Scientist: A lysine stands out at this site on the Magnetobacterium nucleotidyltransferase, in a loop just beyond a helix ending in two leucines. The binder is an antibody Fv.

Target: MKDIDRIKQILNESQKELKERFGVTGIGIIGSFARGEQTPESDLDVLVSMDISVSLLEWAGAVNYLSTLLGIKVDVVPVQDIRPELKQTIMQEVIPL

Starting antibody: VH: QVQLVQSGAEVKKPGESVKVSCKASGYGSTRFAIHWVRQAPGQGLEWMGWIIIGNGNTQYNEKFKGRVTITADKSTSTAYMELSSLRSEDTAVYYCARLSVFDGYWGQGTTVTVSS VL: DIQMTQSPSSLSASVGDRVTITCKASQNVRSFLAWYQQKPGKAPKLLISSATYLQSGVPSRFSGSGSGTDFTLTISSLQPEDFATYFCQQLGPNSVTFGQGTKVEIK

Computed backbone of the complex, before any changes:
Amino acid sequence: MKDIDRIKQILNESQKELKERFGVTGIGIIGSFARGEQTPESDLDVLVSMDISVSLLEWAGAVNYLSTLLGIKVDVVPVQDIRPELKQTIMQEVIPL
Amino acid sequence: QVQLVQSGAEVKKPGESVKVSCKASGYGSTRFAIHWVRQAPGQGLEWMGWIIIGNGNTQYNEKFKGRVTITADKSTSTAYMELSSLRSEDTAVYYCARLSVFDGYWGQGTTVTVSS
Amino acid sequence: DIQMTQSPSSLSASVGDRVTITCKASQNVRSFLAWYQQKPGKAPKLLISSATYLQSGVPSRFSGSGSGTDFTLTISSLQPEDFATYFCQQLGPNSVTFGQGTKVEIK
């Protein structure tokens, strides 16, 4: 199991490239990794904010980039796609980078 | 547990093609990139490209573009690398690998000998 | 593309010696660098990931340091089983490149 601190370090080191290549302007860890409930099979859920002009193809590129880099399936959730009823809970539990 | 098992050694003549297989098992075997890397005798490692078995997405080293085709069969969790128009300098051990910033899993290697 | 240059290309050393191998990247690769050991006829074995993280089962005499463009693999007290070739590897978003290797031979 890769520990959360190593994942945070790698994501922090990737932020410039994520912004320049995929328009990612903010990133945070959510879900089971943020709650400390992850298993060896858990996906990494990542909350992102992006430049409004970013296409769905650039979005898919960011997912593939992170998954390939980390060797973990990464699910990317845009901040604007959070269901309103979950938003307060997610934003209180997110581990920002 | 991640495991990569490759097909056996091949002897080829110049101008022929070779297709090497890599059966992947364990966590993420169809979701993450399987890389192809070769090593000529006494030489270093040379990256050829990658494929994600589950969706067929590929990336190639420009040096090999036009001669290498990387494919996959999702139902058998197997990646393939085919190198065409073989030359004697293509004699090498060909590896498949799963590479990330955390891990490096390698197949056992497949020796391809191209002799005239 | 990113080029990885290792120094030296080869070295001779005795059991017990401290061995240092360097790897320079042509561009900033952050900490996305690995060190591998390879013995004749075998696949590469991962020693160090993310520049400094020792892999499970790898002896503590191996260590990695550096970030950005300059990286070092150190073997603090060389053992008979450490005579091998060592490679650095960077992992980029679209590609992978390897150093040319450093052969460590018995003196």

Colleague: That lysine is K73. Every structure and binding effect here is computed, not measured. H: and L: mark the antibody's heavy and light chains, each numbered sequentially, and target residues have no prefix. Each candidate is built on and compared with the best design so far, the reference.

Scientist: What does H:F32Y + L:R30Y do, in CDR-H1 and CDR-L1?

Colleague: Predicted affinity increases, making this the reference. H:Y32 keeps only I72 from the phenylalanine's broader footprint, while neighbouring H:R31 gains a backbone hydrogen bond with K73. L:Y30 trades arginine's hold on E13 for packing and hydrogen bonding with E17. Either substitution could be responsible.

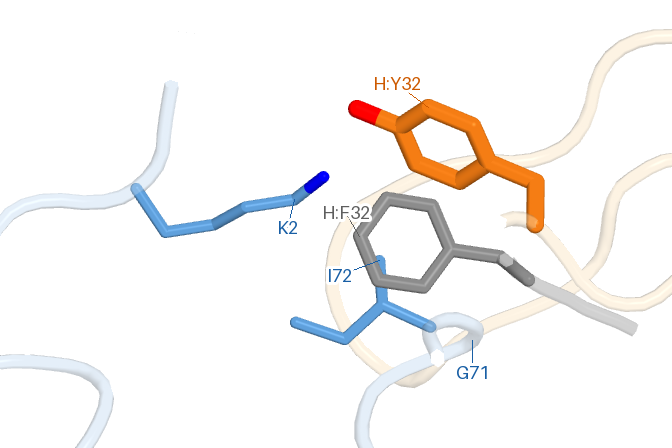
H:F32Y near K2, G71 and I72, with the old binder overlaid on the new pose, the old side chain gray, the new orange and target residues blue. The close-ups each come from a single predicted structure, whose polar contacts are dashed; the text goes by what most predictions agree on, which may be fewer bonds.

Scientist: And L:S49N + L:L91G, in the framework and CDR-L3?

Colleague: Predicted affinity decreases sharply, and no reliable pose emerges. L:S49 only grazes R6, but L:L91 rests against T68 and L69, support that glycine probably cannot supply.

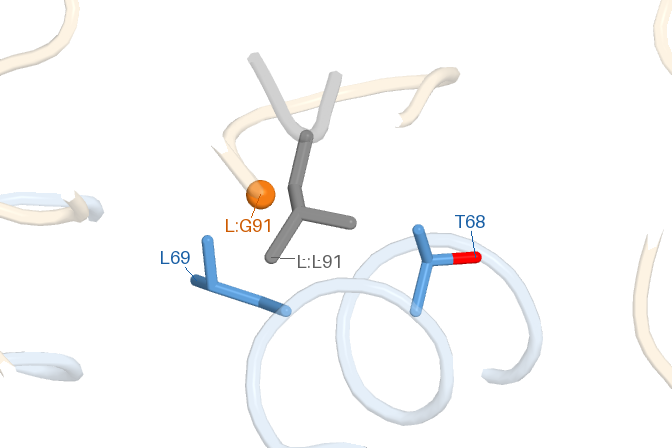
L:L91G beside T68 and L69.

Scientist: What about H:R31N + H:S100D, in CDR-H1 and CDR-H3?

Colleague: There is a large increase in predicted affinity, and both carry forward. H:N31 keeps the K73 bond and adds hydrogen bonds to the backbone of P40, E41 and S42, a loop that seems to suit a short amide. H:D100 retains serine's L70 contact, adding G71 and a salt bridge with K2.

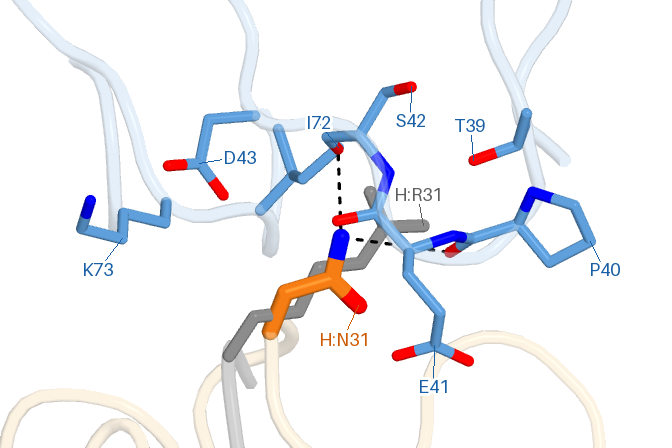
H:R31N with the T39 to D43 loop, I72 and K73.

Scientist: How does H:A33S + H:W50N fare, in CDR-H1 and CDR-H2?

Colleague: Predicted affinity decreases greatly. H:A33's backbone bond with G71 disappears, as do H:W50's packing against N64 and S67 and its hydrogen bond to T68. The pose shifts, and both replacements merely brush T68. Asparagine may be too small to replace the indole.

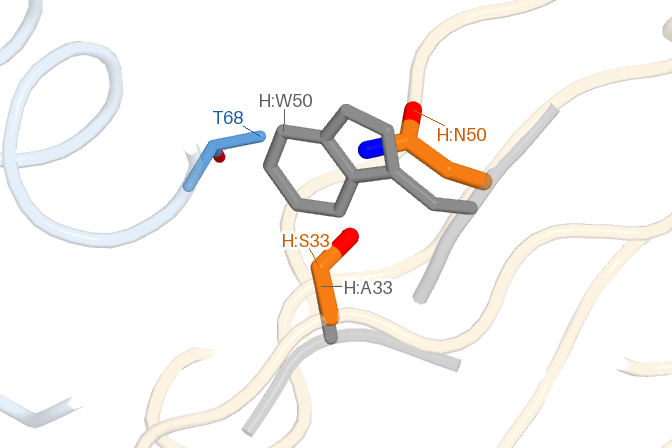
H:W50N and H:A33S near T68, with the old binder overlaid on the new pose.

Scientist: Take L:S31G + L:G92A, in CDR-L1 and CDR-L3.

Colleague: Predicted affinity decreases steeply, with no dependable placement. Glycine lacks the hydroxyl that L:S31 offers E13, and alanine might crowd Y65 and T68, which L:G92 skims.

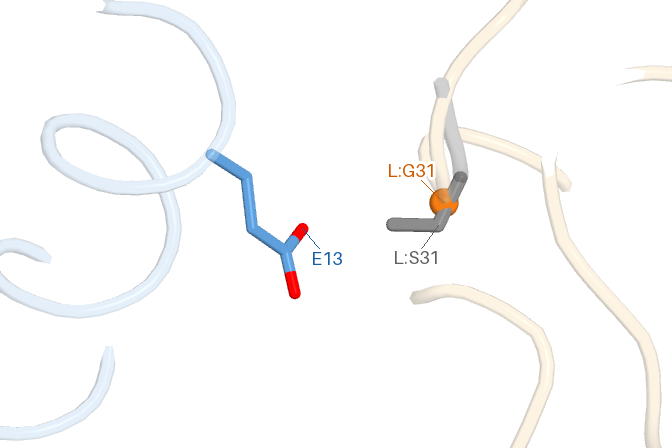
L:S31G beside E13.

Scientist: What happens with H:D100W + H:F102T, both in CDR-H3?

Colleague: A large decrease in predicted affinity follows, and the pose is uncertain. Tryptophan cannot form aspartate's salt bridge with K2, and threonine probably covers less of R6 and I10 than the ring does.

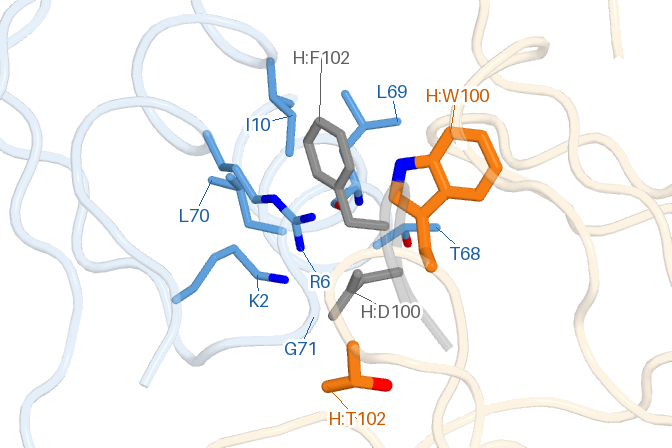
H:D100W and H:F102T overlaid on the earlier pose, near K2, R6, I10 and L70.

Scientist: And H:Y32F + H:F102L?

Colleague: Predicted affinity decreases markedly, leaving no trustworthy pose. In the reference, H:Y32 lies against G71 and I72, and H:F102 against R6 and I10. Losing the hydroxyl at one position, the flat ring at the other, or both may matter.

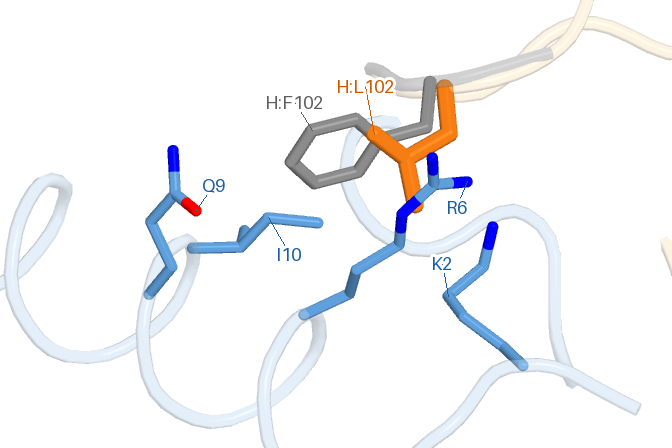
H:F102L overlaid on the earlier pose, near K2, R6, Q9 and I10.

Scientist: Suppose the pair is H:Y32F + L:F32V.

Colleague: Predicted affinity again decreases sharply, without a settled pose. L:F32, in CDR-L1, spans E13, S14 and L69, which valine is probably too short to do. The heavy-chain substitution's share is unclear, since the starting antibody has phenylalanine there.

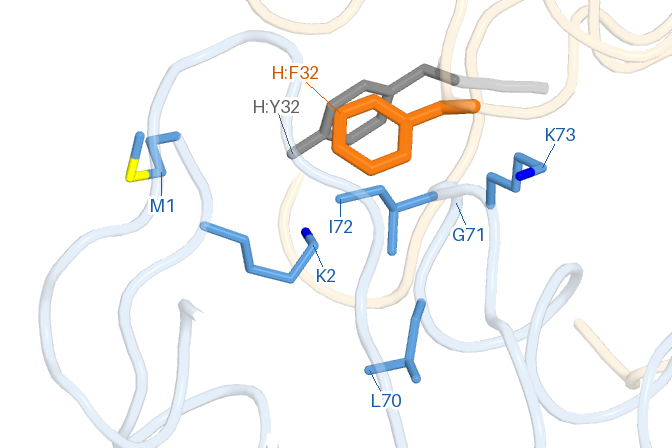
H:Y32F overlaid on the earlier pose, near M1, K2, G71 and I72.

Scientist: What of H:S29G + L:P93Y, in CDR-H1 and CDR-L3?

Colleague: It greatly decreases predicted affinity. H:S29 and its replacement both just graze E41. L:P93 sits against R21, F22 and Y65, whereas tyrosine meets E17 and R21, leaving both aromatics. That loss, along with H:N31's bond to P40, may explain the result.

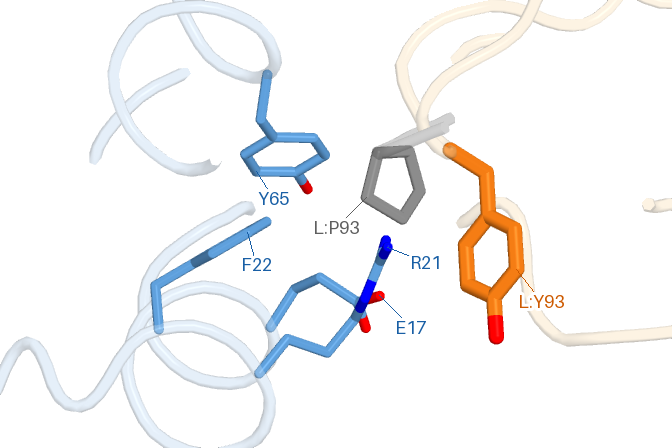
L:P93Y among E17, R21, F22 and Y65.

Scientist: How about H:G54A + H:D100S?

Colleague: Predicted affinity is about unchanged, so the reference stays. Neither H:G54 nor its replacement in CDR-H2 contacts the target steadily. H:S100 keeps L70 but loses G71 and the K2 salt bridge, while H:F102 gains I7 and L70. The bridge looks dispensable, hinting that H:R31N matters more in the earlier pair.

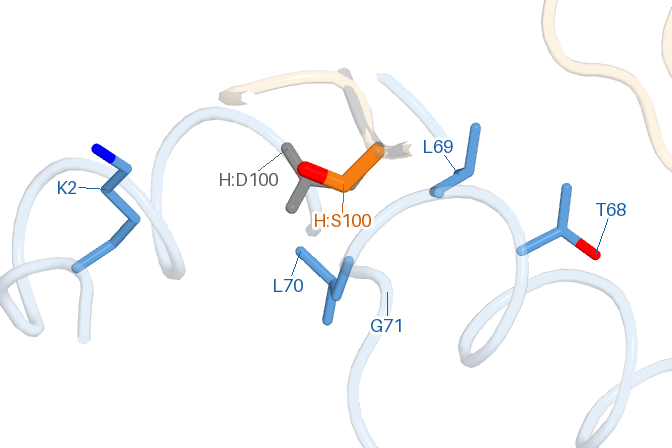
H:D100S near K2, L70 and G71.

Scientist: And H:I52Q + L:S31R, in CDR-H2 and CDR-L1?

Colleague: Predicted affinity decreases heavily, and the placement is unreliable. H:I52 leans on K73, and polar glutamine may suit the lysine's hydrocarbon stem less well. Arginine complements E13 in charge but may not fit where serine hydrogen bonds to it.

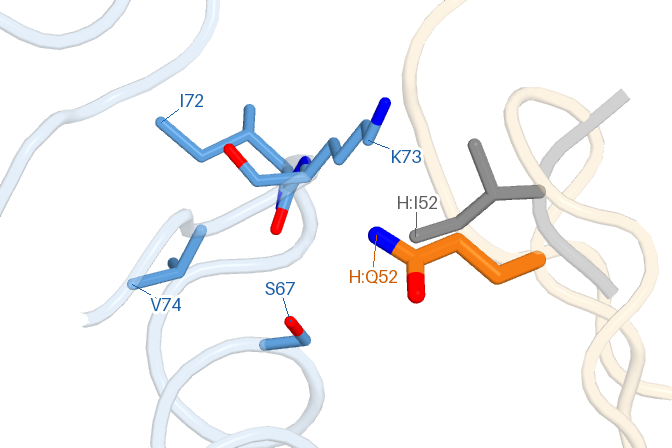
H:I52Q near S67, I72, K73 and V74.

Scientist: What comes of H:N55D + H:F102Y, in CDR-H2 and CDR-H3?

Colleague: Predicted affinity increases, and this candidate becomes the reference. H:D55 keeps asparagine's packing against K73 and adds a salt bridge. H:Y102 preserves the ring's contacts with R6 and I10, reaches M1 and hydrogen bonds to Q9. Each adds a polar interaction with little change of shape, and either may contribute.

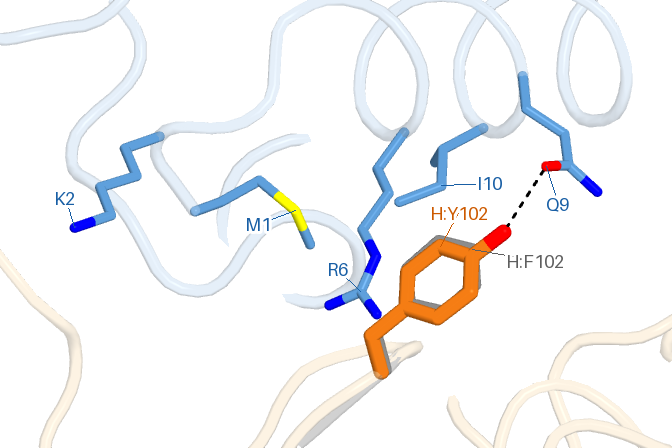
H:F102Y with M1, R6, Q9 and I10.

Scientist: Consider H:N31Y + L:F32N.

Colleague: The decrease in predicted affinity is large, with no credible pose. Tyrosine probably cannot reproduce H:N31's bonds to the P40 to S42 backbone, and asparagine removes the ring covering I10, E13, S14 and L69.

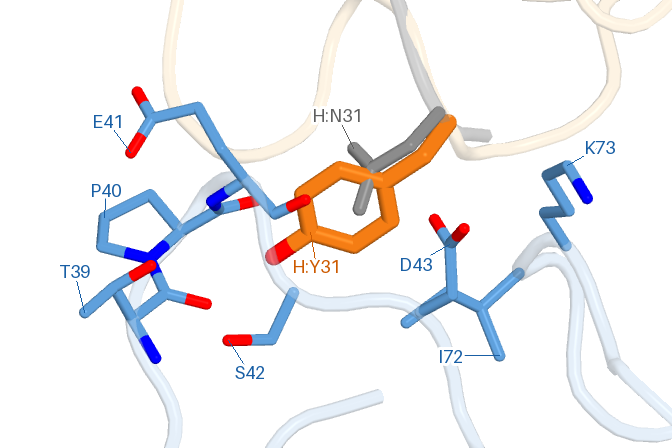
H:N31Y overlaid on the earlier pose, near P40, E41, S42 and K73.

Scientist: What about H:Y27Q + H:D100T, in CDR-H1 and CDR-H3?

Colleague: Predicted affinity decreases strongly, and the pose is unresolved. In this reference H:Y27 rests on K2 and P40, and H:D100 on M1 and L70. Glutamine may lose that packing, or branched threonine may fit poorly.

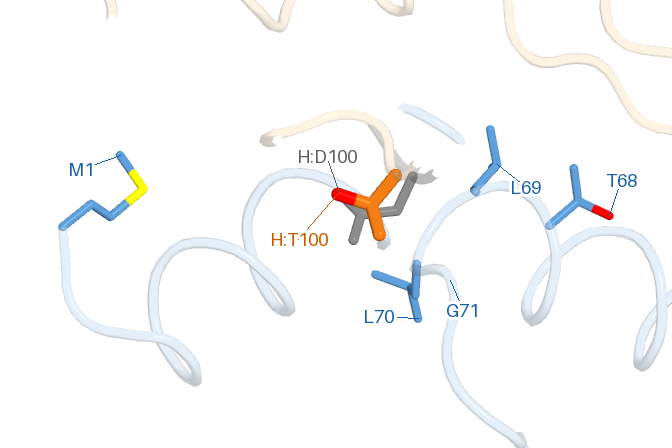
H:D100T near M1, L70 and G71.

Scientist: And H:Y27F + L:Q27W, in the first CDR of each chain?

Colleague: Predicted affinity holds roughly level, and neither is kept. H:F27 loses P40 and only brushes K2, while L:W27 replaces a faint R21 contact with a hydrogen bond to E17. The effects may cancel, or both may be small.

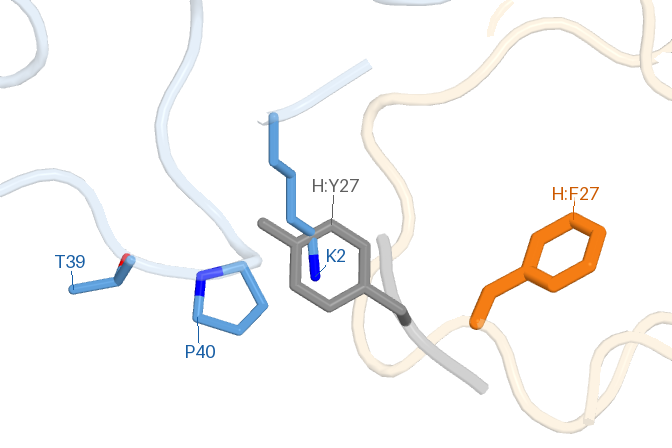
H:Y27F near K2, T39 and P40.

Scientist: How does H:Y32I + H:Q59Y do, in CDR-H1 and CDR-H2?

Colleague: Predicted affinity hardly moves, so the reference stands. Isoleucine loses tyrosine's M1 contacts and scarcely reaches G71 and I72. H:Y59 keeps N64 but drops the T68 hydrogen bond. H:Y27 and H:A33 gain some packing, though the contacts don't fully explain the tolerance.

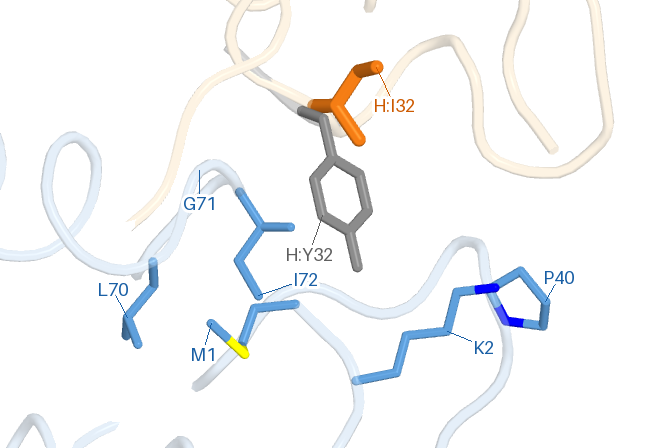
H:Y32I near M1, G71 and I72.

Scientist: What does H:Y27R + H:D55S give?

Colleague: Much the same predicted affinity, and the reference remains. H:S55 still touches K73, without the salt bridge. H:R27 leaves K2, keeps P40 and forms a salt bridge with E41, perhaps compensating.

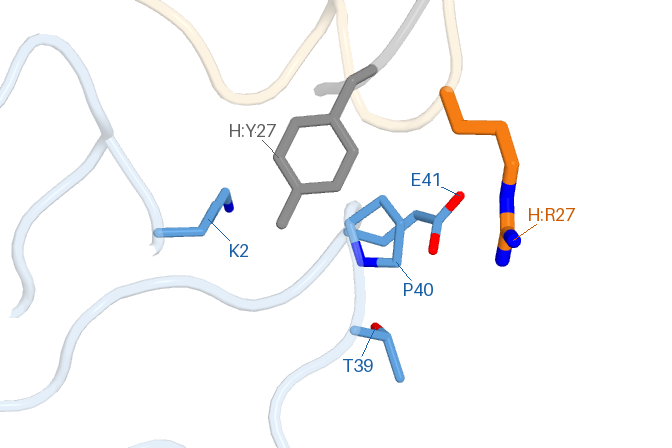
H:Y27R near K2, P40 and E41.

Scientist: And H:D55G + H:Y102V?

Colleague: Predicted affinity decreases. Glycine lets go of K73, while valine touches K2 and R6 but loses M1, I10 and the Q9 hydrogen bond. Either loss could account for it.

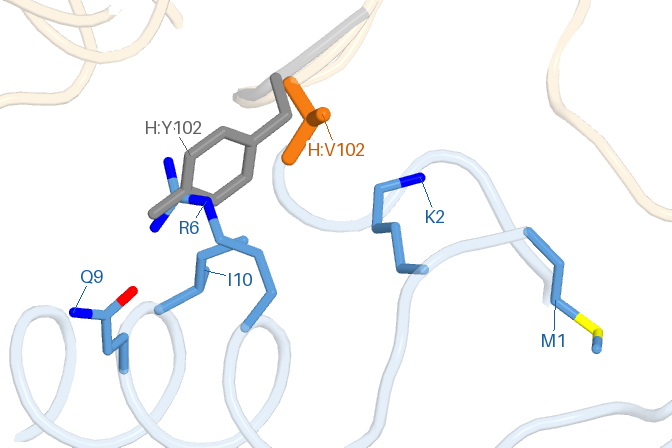
H:Y102V with M1, K2, R6, Q9 and I10.

Scientist: Which design is best overall?

Colleague: The one carrying H:R31N + H:F32Y + H:N55D + H:S100D + H:F102Y + L:R30Y. Its predicted affinity is far above the start's, and its interface is modelled with confidence.

Its sequence: VH: QVQLVQSGAEVKKPGESVKVSCKASGYGSTNYAIHWVRQAPGQGLEWMGWIIIGDGNTQYNEKFKGRVTITADKSTSTAYMELSSLRSEDTAVYYCARLDVYDGYWGQGTTVTVSS VL: DIQMTQSPSSLSASVGDRVTITCKASQNVYSFLAWYQQKPGKAPKLLISSATYLQSGVPSRFSGSGSGTDFTLTISSLQPEDFATYFCQQLGPNSVTFGQGTKVEIK

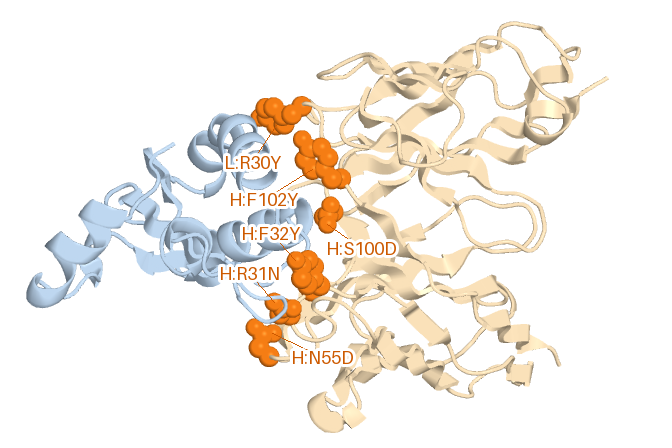
The whole final complex, with the target pale blue, the binder pale orange and side chains that differ from the start as orange spheres.

Scientist: So what does this target want from a binder?

Colleague: Against the target's loops, the predictions favor a short amide at H:N31 for the P40 to S42 backbone, small H:A33 bonded to G71, and nonpolar H:I52 with acidic H:D55 at K73. Over the helices they favor aromatics: H:W50 at N64 and S67, H:Y102 at R6 and I10, L:F32 between E13 and L69, and L:Y30 at E17. Nonpolar H:V101, L:L91 and L:P93 meet L69, T68 and Y65 respectively, while L:S31 offers E13 a small hydroxyl.

H:Y27, H:Y32, H:D55, H:Q59 and H:D100 each tolerate a replacement in some pairing, so neither the K2 nor the K73 salt bridge appears essential. The predictions argue against shrinking the side chains that cover the helices, or putting bulky ones where short polar residues make hydrogen bonds. Because the substitutions come in pairs, each preference at a single position remains an inference.